Q: The target is the high-potential iron-sulfur protein of Caballeronia mineralivorans: MKPSRRHFILRTASLISACVPGANAFAETGSVSESDLTARLLSYRIDATSVDKAEHPKYVSGQVCANCRHYKGLAADRSGPCAIFLGEFVSANGWCSVYGKIER

The starting binder is a nanobody, numbered sequentially along its chain: EVQLVESGGGVVQPGGSLRLSCAASGSISAERLSAWYRQAPGKQRELVALIVGIRDAASADSVKGRFTISRVNAKDTVYLQMNSLRPEDTALYYCYMLDYAYPDSPQYWGQGTLVTVSS

Modelled complex:
Amino acid sequence: MKPSRRHFILRTASLISACVPGANAFAETGSVSESDLTARLLSYRIDATSVDKAEHPKYVSGQVCANCRHYKGLAADRSGPCAIFLGEFVSANGWCSVYGKIER
Amino acid sequence: EVQLVESGGGVVQPGGSLRLSCAASGSISAERLSAWYRQAPGKQRELVALIVGIRDAASADSVKGRFTISRVNAKDTVYLQMNSLRPEDTALYYCYMLDYAYPDSPQYWGQGTLVTVSS
Repeated sequence: MKPSRRHFILRTASLISACVPGANAFAETGSVSESDLTARLLSYRIDATSVDKAEHPKYVSGQVCANCRHYKGLAADRSGPCAIFLGEFVSANGWCSVYGKIER
Repeated sequence: EVQLVESGGGVVQPGGSLRLSCAASGSISAERLSAWYRQAPGKQRELVALIVGIRDAASADSVKGRFTISRVNAKDTVYLQMNSLRPEDTALYYCYMLDYAYPDSPQYWGQGTLVTVSS
């Protein structure tokens, strides 16, 4: 039996405002950061349009995680799990160097 | 049908070196991610080093400069060279491979090889 590890990191925080800009923005855990080791090695970008085409000749405009064979999220979601990142969430509009188009 | 078999673990003194090997028994595409993970008693499994394809390699910050992952082109063998070993490197080391040529991205895990660093 595999219990869900998302026993909710979703929190609301009451803040004395004006003390810390953006202090109420809780990041979703389990999301891939561009600074993570695997993400750096695979040149993962949260926004595919920021990919440097000179550094990545394989990149073609229109390639995004949402149409990648390794993306396992829903088409309408802004992020979803990616098999390359062991099920951690990638941006649906992102890209990485092992992109493979869906062929069906 | 693909099996990963690790070898090279053992007992070593602090400051010593070991080389772990991982051999795949079946065919895995050139489009693969290979990695070493480790798990110390009571701790979560952690990524130690990874290599994408043949030469794009990196090591986790905790072992950077001491551990190097590499791969032999003509064989499905991945190595982890471990230098300047410390007691905190004691763990069960797992070989991992992911074949991203396929939509299902098949994943393979070895059984693990034990590394013990003790004074």

A: All structures and binding outcomes here are computed, not measured.

Q: The first round edits the binder's CDR2: valine 52 to leucine, aspartate 56 to lysine and alanine 58 to glutamate. What is the verdict?

A: Favourable; predicted binding goes up, and all three edits stay. Leu52 keeps the target's Leu41 and Leu42 and also reaches Val98. Lys56 adds hydrogen bonds to the target's Ser43 and Leu41 backbone, while Glu58 touches Leu41 as well as Leu37. Longer side chains seem to suit this patch, though their separate contributions are unknown.

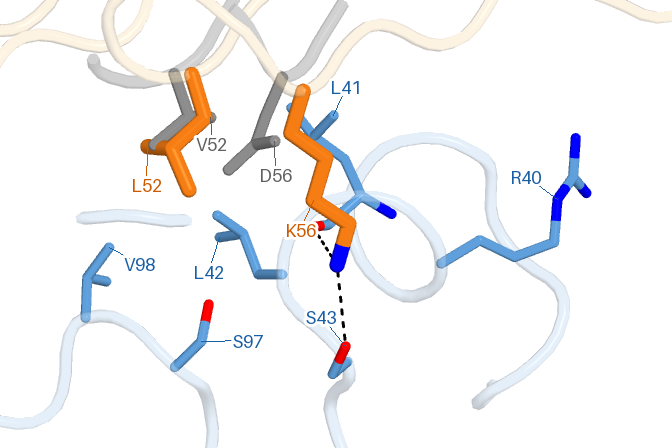
Valine 52 to leucine and aspartate 56 to lysine near the target's Leu41, Leu42 and Ser43, with old side chains gray, new ones orange and target residues blue. These views use one predicted model apiece and draw its polar contacts as dashes; the text follows the consensus of the predictions, so the two can differ.

Q: Would lysine 56 to tyrosine, with tyrosine 100 to serine in CDR3, strengthen the grip?

A: No, the predicted grip is far weaker, with no reliable binding arrangement. The edits remove both the hydrogen-bonding lysine and the ring lying against the target's Ile84 and Val98. Either loss could matter.

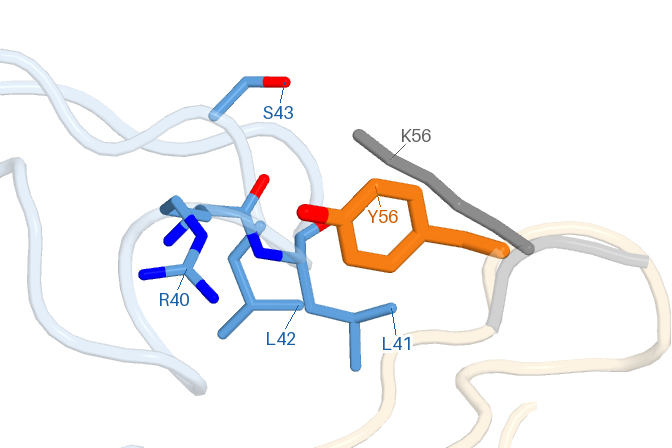
Lysine 56 to tyrosine, overlaid on the earlier pose beside the target's Leu41 and Ser43.

Q: True or false: tyrosine 96 to leucine, leucine 98 to histidine and tyrosine 102 to asparagine, all in CDR3, loosen binding.

A: True, binding is predicted to be looser. Leu96 still meets the target's Leu86, but His98 trades Ile84 for Ala83, and Asn102 loses a faint contact with Arg69 and His70. The binder's Ser105 also stops hydrogen bonding to His70. Polar histidine may suit this greasy spot less than leucine.

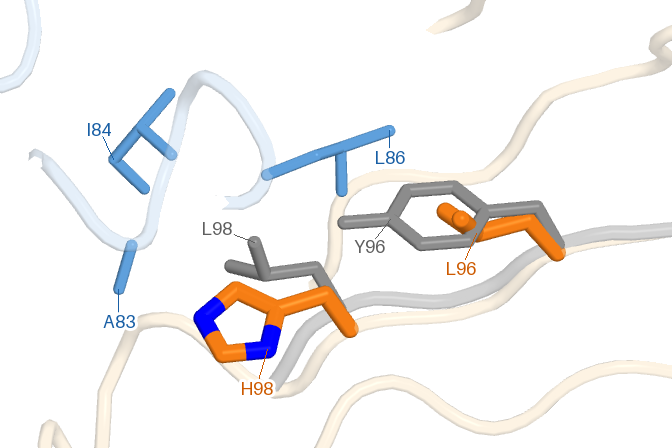
Leucine 98 to histidine and tyrosine 96 to leucine near the target's Ala83, Ile84 and Leu86.

Q: Good or bad for binding: leucine 33 to proline in CDR1, with serine 105 to threonine in CDR3?

A: Very bad, by prediction; the model cannot place the binder with confidence. Leu33 only grazes the target's Leu41, while Ser105 hydrogen bonds to its His70. Proline might distort the binder's backbone, but this pair cannot establish that.

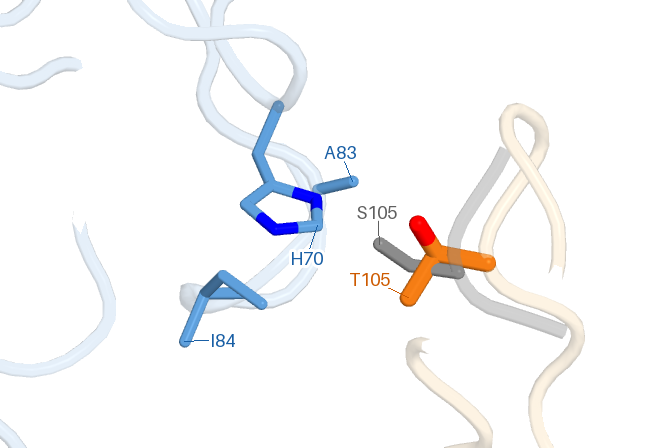
Serine 105 to threonine, overlaid on the earlier pose beside the target's His70, Ala83 and Ile84.

Q: Does binding get worse or better with leucine 33 to isoleucine alone?

A: Better, the prediction says, so it is kept. Ile33 rests against the target's Leu42 instead of grazing Leu41. The binder's Lys56 and Glu58 now reach the target's Arg40, and Ser105 meets Ala83, although Tyr96 eases off Leu86. Branching nearer the backbone may seat the binder more snugly.

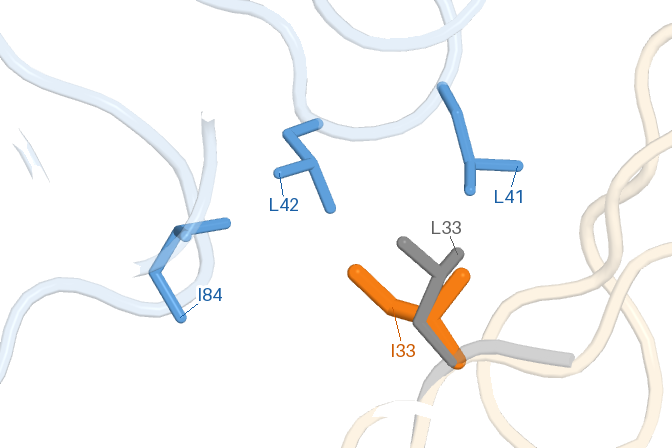
Leucine 33 to isoleucine near the target's Leu41, Leu42 and Ile84.

Q: What is the verdict on leucine 50 to phenylalanine and isoleucine 51 to valine in CDR2?

A: Strongly unfavourable; predicted binding drops far below the best design so far. Phe50 adds the target's Leu42 to Thr38 and Leu41, while Val51 loses a marginal contact. However, the binder's Leu52 leaves Leu41, and Lys56 and Glu58 let go of Arg40. The ring may be crowding its neighbours off the target's helix.

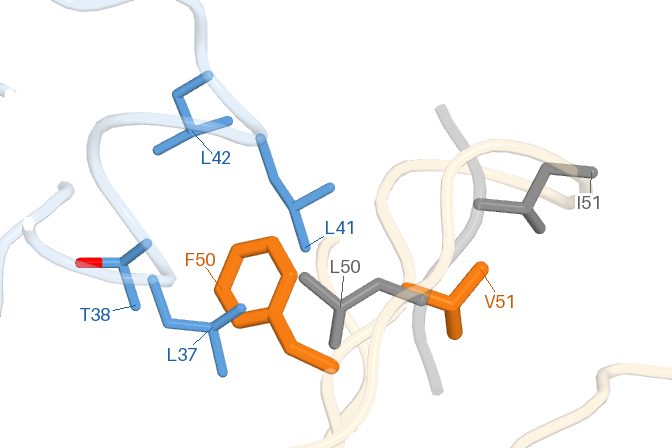
Leucine 50 to phenylalanine and isoleucine 51 to valine near the target's Thr38, Leu41 and Leu42.

Q: Would tyrosine 96 to arginine and glutamine 107 to glycine tighten the hold?

A: No, the modelled hold weakens. Arg96 makes fuller contact with the target's Leu86 than tyrosine does, but glycine gives up Gln107's packing there. Removing that side chain, or bringing a charge up to a leucine, could explain it.

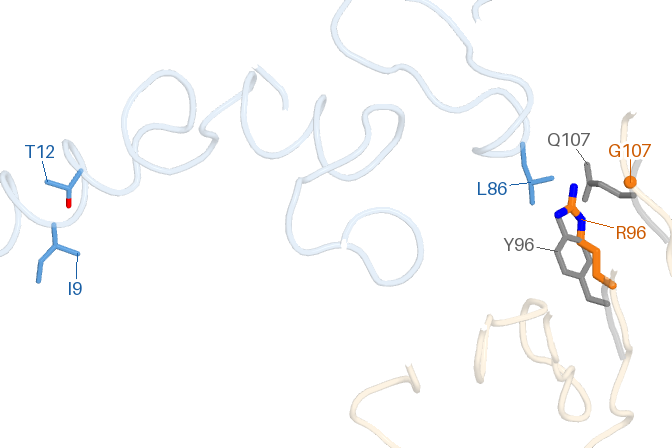
Glutamine 107 to glycine and tyrosine 96 to arginine near the target's Leu86.

Q: True or false: tyrosine 100 to phenylalanine, alanine 101 to glycine and tyrosine 102 to glycine make binding less tight.

A: True, according to the prediction. Phe100 still covers the target's Ile84 and Val98, but the binder's backbone hydrogen bonds from positions 100, 101 and 103 to the target's His70, Arg69 and Lys72 disappear. Adjacent glycines may leave CDR3 too floppy to hold them.

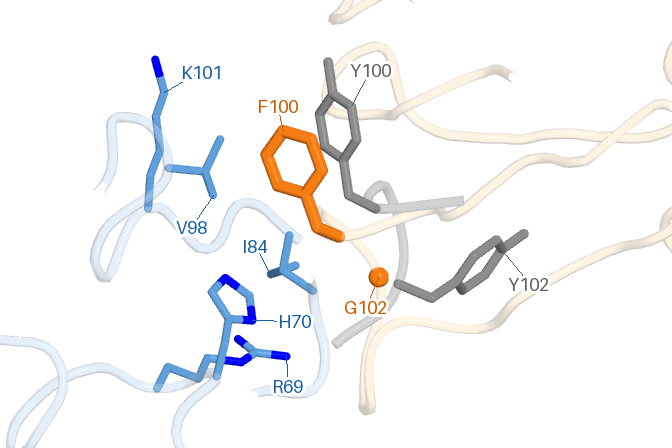
Tyrosine 100 to phenylalanine and tyrosine 102 to glycine near the target's Arg69, His70, Ile84 and Val98.

Q: Good or bad: leucine 52 to proline with serine 105 to arginine?

A: Very bad in the model, which finds no convincing complex. Proline could bend CDR2 where Leu52 sits against the target's Leu41 and Leu42. Arginine could be too large for serine's place beside the target's His70 and Ala83.

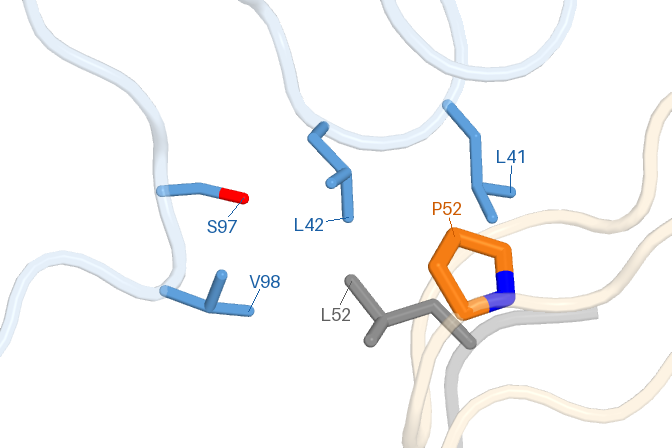
Leucine 52 to proline, overlaid on the earlier pose beside the target's Leu41 and Leu42.

Q: Is binding worse or better with leucine 52 to serine and proline 103 to tyrosine?

A: Worse, as computed. Small, polar Ser52 keeps the target's Leu41 but loses Leu42, probably leaving a hydrophobic gap. Tyr103 still leans on the target's Arg69, but lacks the proline's backbone hydrogen bonds to His70 and Lys72. Other CDR3 contacts fade too.

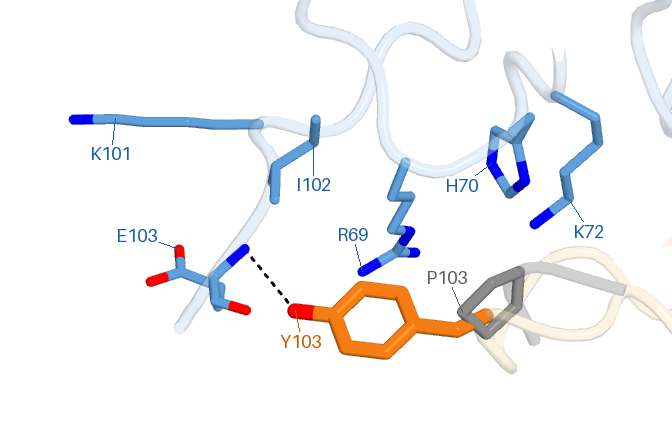
Proline 103 to tyrosine near the target's Arg69, His70 and Lys72.

Q: How do you rate leucine 50 to tyrosine with tyrosine 100 to phenylalanine?

A: Strongly unfavourable; predicted binding falls sharply, and no trustworthy pose emerges. Phe100 preserves its packing in an earlier round, so suspicion leans toward position 50. Both rings tried there, by the target's Thr38 and Leu41, accompany large losses, though neither is tested alone.

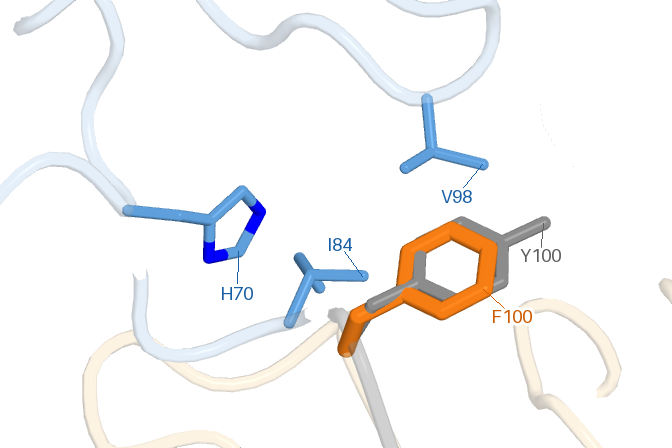
Tyrosine 100 to phenylalanine, overlaid on the earlier pose beside the target's His70, Ile84 and Val98.

Q: Would alanine 101 to glycine by itself strengthen the grip?

A: No, predicted binding stays roughly where it is, and alanine remains. The hydrogen bond to the target's Arg69 comes from the backbone, which glycine also supplies. This edit alone therefore seems not to explain the earlier three-edit loss.

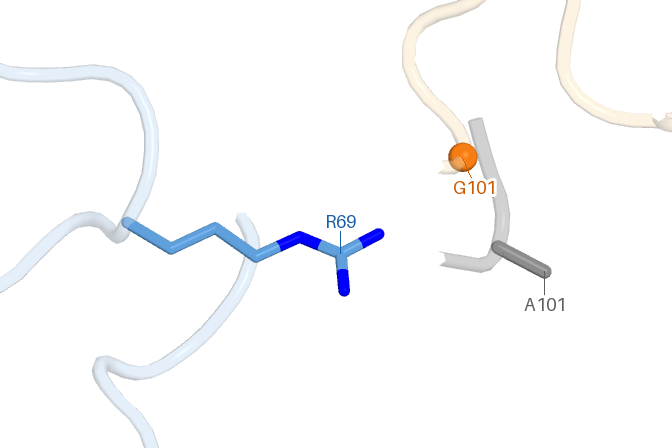
Alanine 101 to glycine beside the target's Arg69.

Q: True or false: leucine 98 to tyrosine with aspartate 104 to serine binds less tightly than the best design so far.

A: True, and by a wide predicted margin. Tyr98 keeps the target's Ile84, adds Ala83 and hydrogen bonds to His70, while Ser104 loses light contacts with Lys72 and Ala83. But the binder shifts, losing its hold on the target's Arg40 and the backbone bond from its own Tyr100 to His70. The ring may gain local contacts at the expense of overall fit.

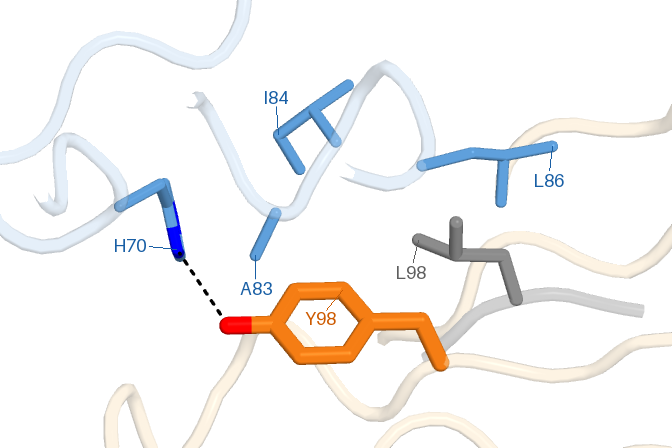
Leucine 98 to tyrosine near the target's His70, Ala83 and Ile84.

Q: Good or bad: alanine 57 to threonine in CDR2, with tyrosine 96 to leucine?

A: Good, by prediction, and both edits carry forward. The contacts do not explain it: positions 57 and 96 still only brush the target's Leu41 and Leu86, respectively, and the binder's Lys56 loses its hydrogen bond to the target's Arg40.

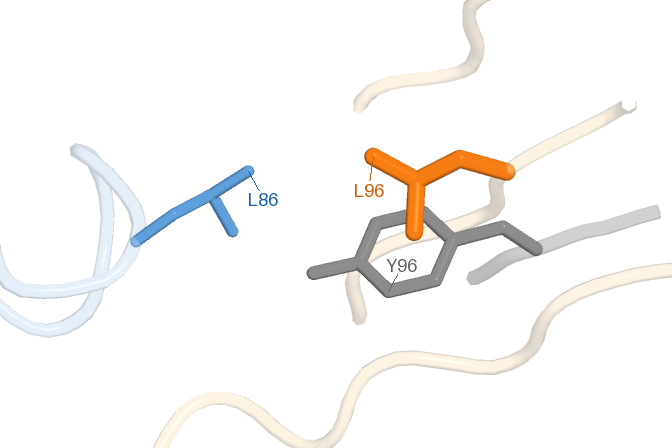
Tyrosine 96 to leucine beside the target's Leu86.

Q: Worse or better with isoleucine 51 to phenylalanine, tyrosine 100 to leucine and serine 105 to tyrosine?

A: Far worse, the model suggests. Phe51 loses touch with the target, and Leu100 keeps its Ile84 but loses Val98. Tyr105 still hydrogen bonds to the target's His70, yet the binder moves, and positions 100 to 102 lose their backbone bonds to Arg69 and His70. Redistributing bulk this way may pull CDR3 out of line.

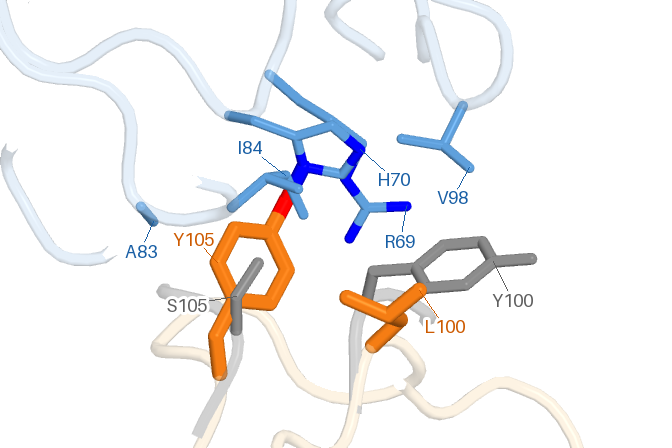
Serine 105 to tyrosine and tyrosine 100 to leucine near the target's His70, Ala83, Ile84 and Val98.

Q: What is the verdict on isoleucine 51 to leucine with serine 105 to valine?

A: Favourable; predicted binding rises, and both are kept. Leu51 still just skims the target's Leu41. Val105 gives up serine's hydrogen bond and nestles against the target's His70, Ala83 and Ile84. The pose shifts, moving the binder's Leu98 from Ile84 to Leu86. Compact hydrophobic packing may be worth more here than the bond, although Leu51 could contribute.

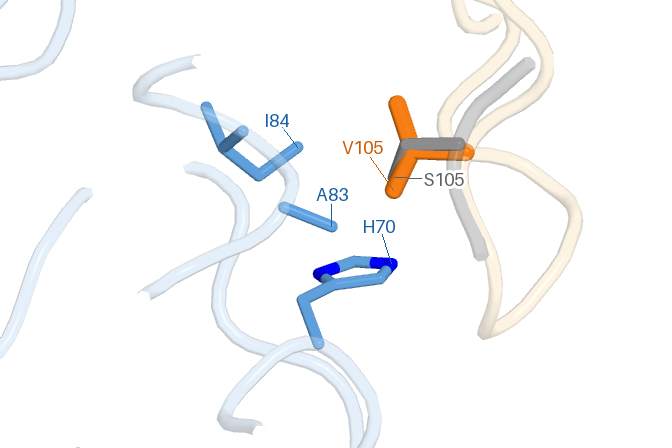
Serine 105 to valine near the target's His70, Ala83 and Ile84.

Q: Would proline 103 to tyrosine alone strengthen the grip?

A: No, predicted binding is about level, so proline stays. Tyr103 keeps the contacts with the target's Arg69 and Lys72, and adds packing on its Ile102 and a hydrogen bond to its Glu103 backbone, without evident benefit. That points toward Ser52 in the earlier pairing, although the surrounding design differs.

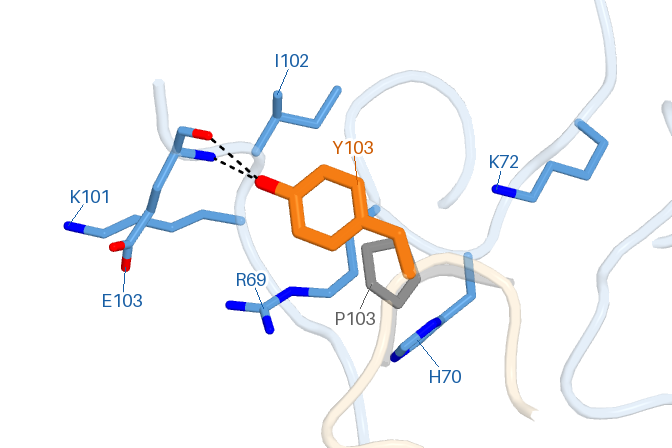
Proline 103 to tyrosine near the target's Arg69, Lys72, Ile102 and Glu103.

Q: Which design is best overall?

A: The one from round 16, predicted to bind far better than the start, with a confidently modelled interface: EVQLVESGGGVVQPGGSLRLSCAASGSISAERISAWYRQAPGKQRELVALLLGIRKTESADSVKGRFTISRVNAKDTVYLQMNSLRPEDTALYYCLMLDYAYPDVPQYWGQGTLVTVSS

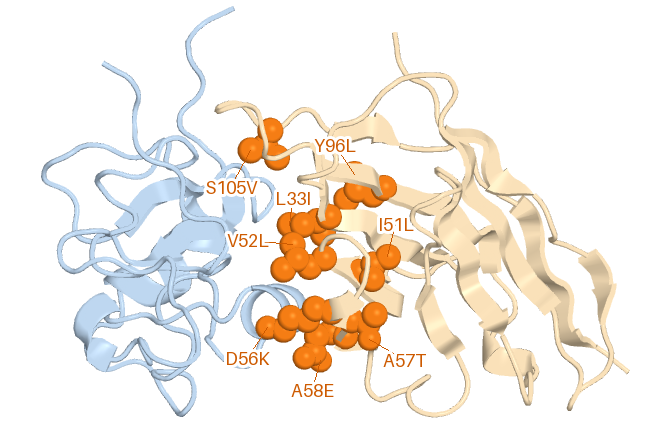
The final complex, target pale blue and binder pale orange, with side chains that differ from the start as orange spheres.

Q: What does this target want from a binder?

A: Against its helix from Leu37 to Leu42, the predictions favor aliphatic side chains: the binder's Ile33, Leu47, Leu50 and Leu52. Beside them, Lys56 hydrogen bonds to the target's Ser43 and Leu41 backbone, and Glu58 forms a salt bridge with its Arg40.

Across the target's loops, they favor the binder's Tyr100 over Ile84 and Val98, compact Val105 by His70, Ala83 and Ile84, and Leu96, Leu98 and Gln107 around Leu86. CDR3 holds the target's Arg69, His70 and Lys72 through backbone hydrogen bonds, with Asp104 also pairing with Lys72. Binder positions 101 and 103 tolerate some change.

The predictions discourage prolines at 33 or 52, rings at 50 or 98, bulk at 105, smaller replacements for Tyr100 and adjacent glycines in CDR3. These warnings all come from combined edits, so each remains an inference.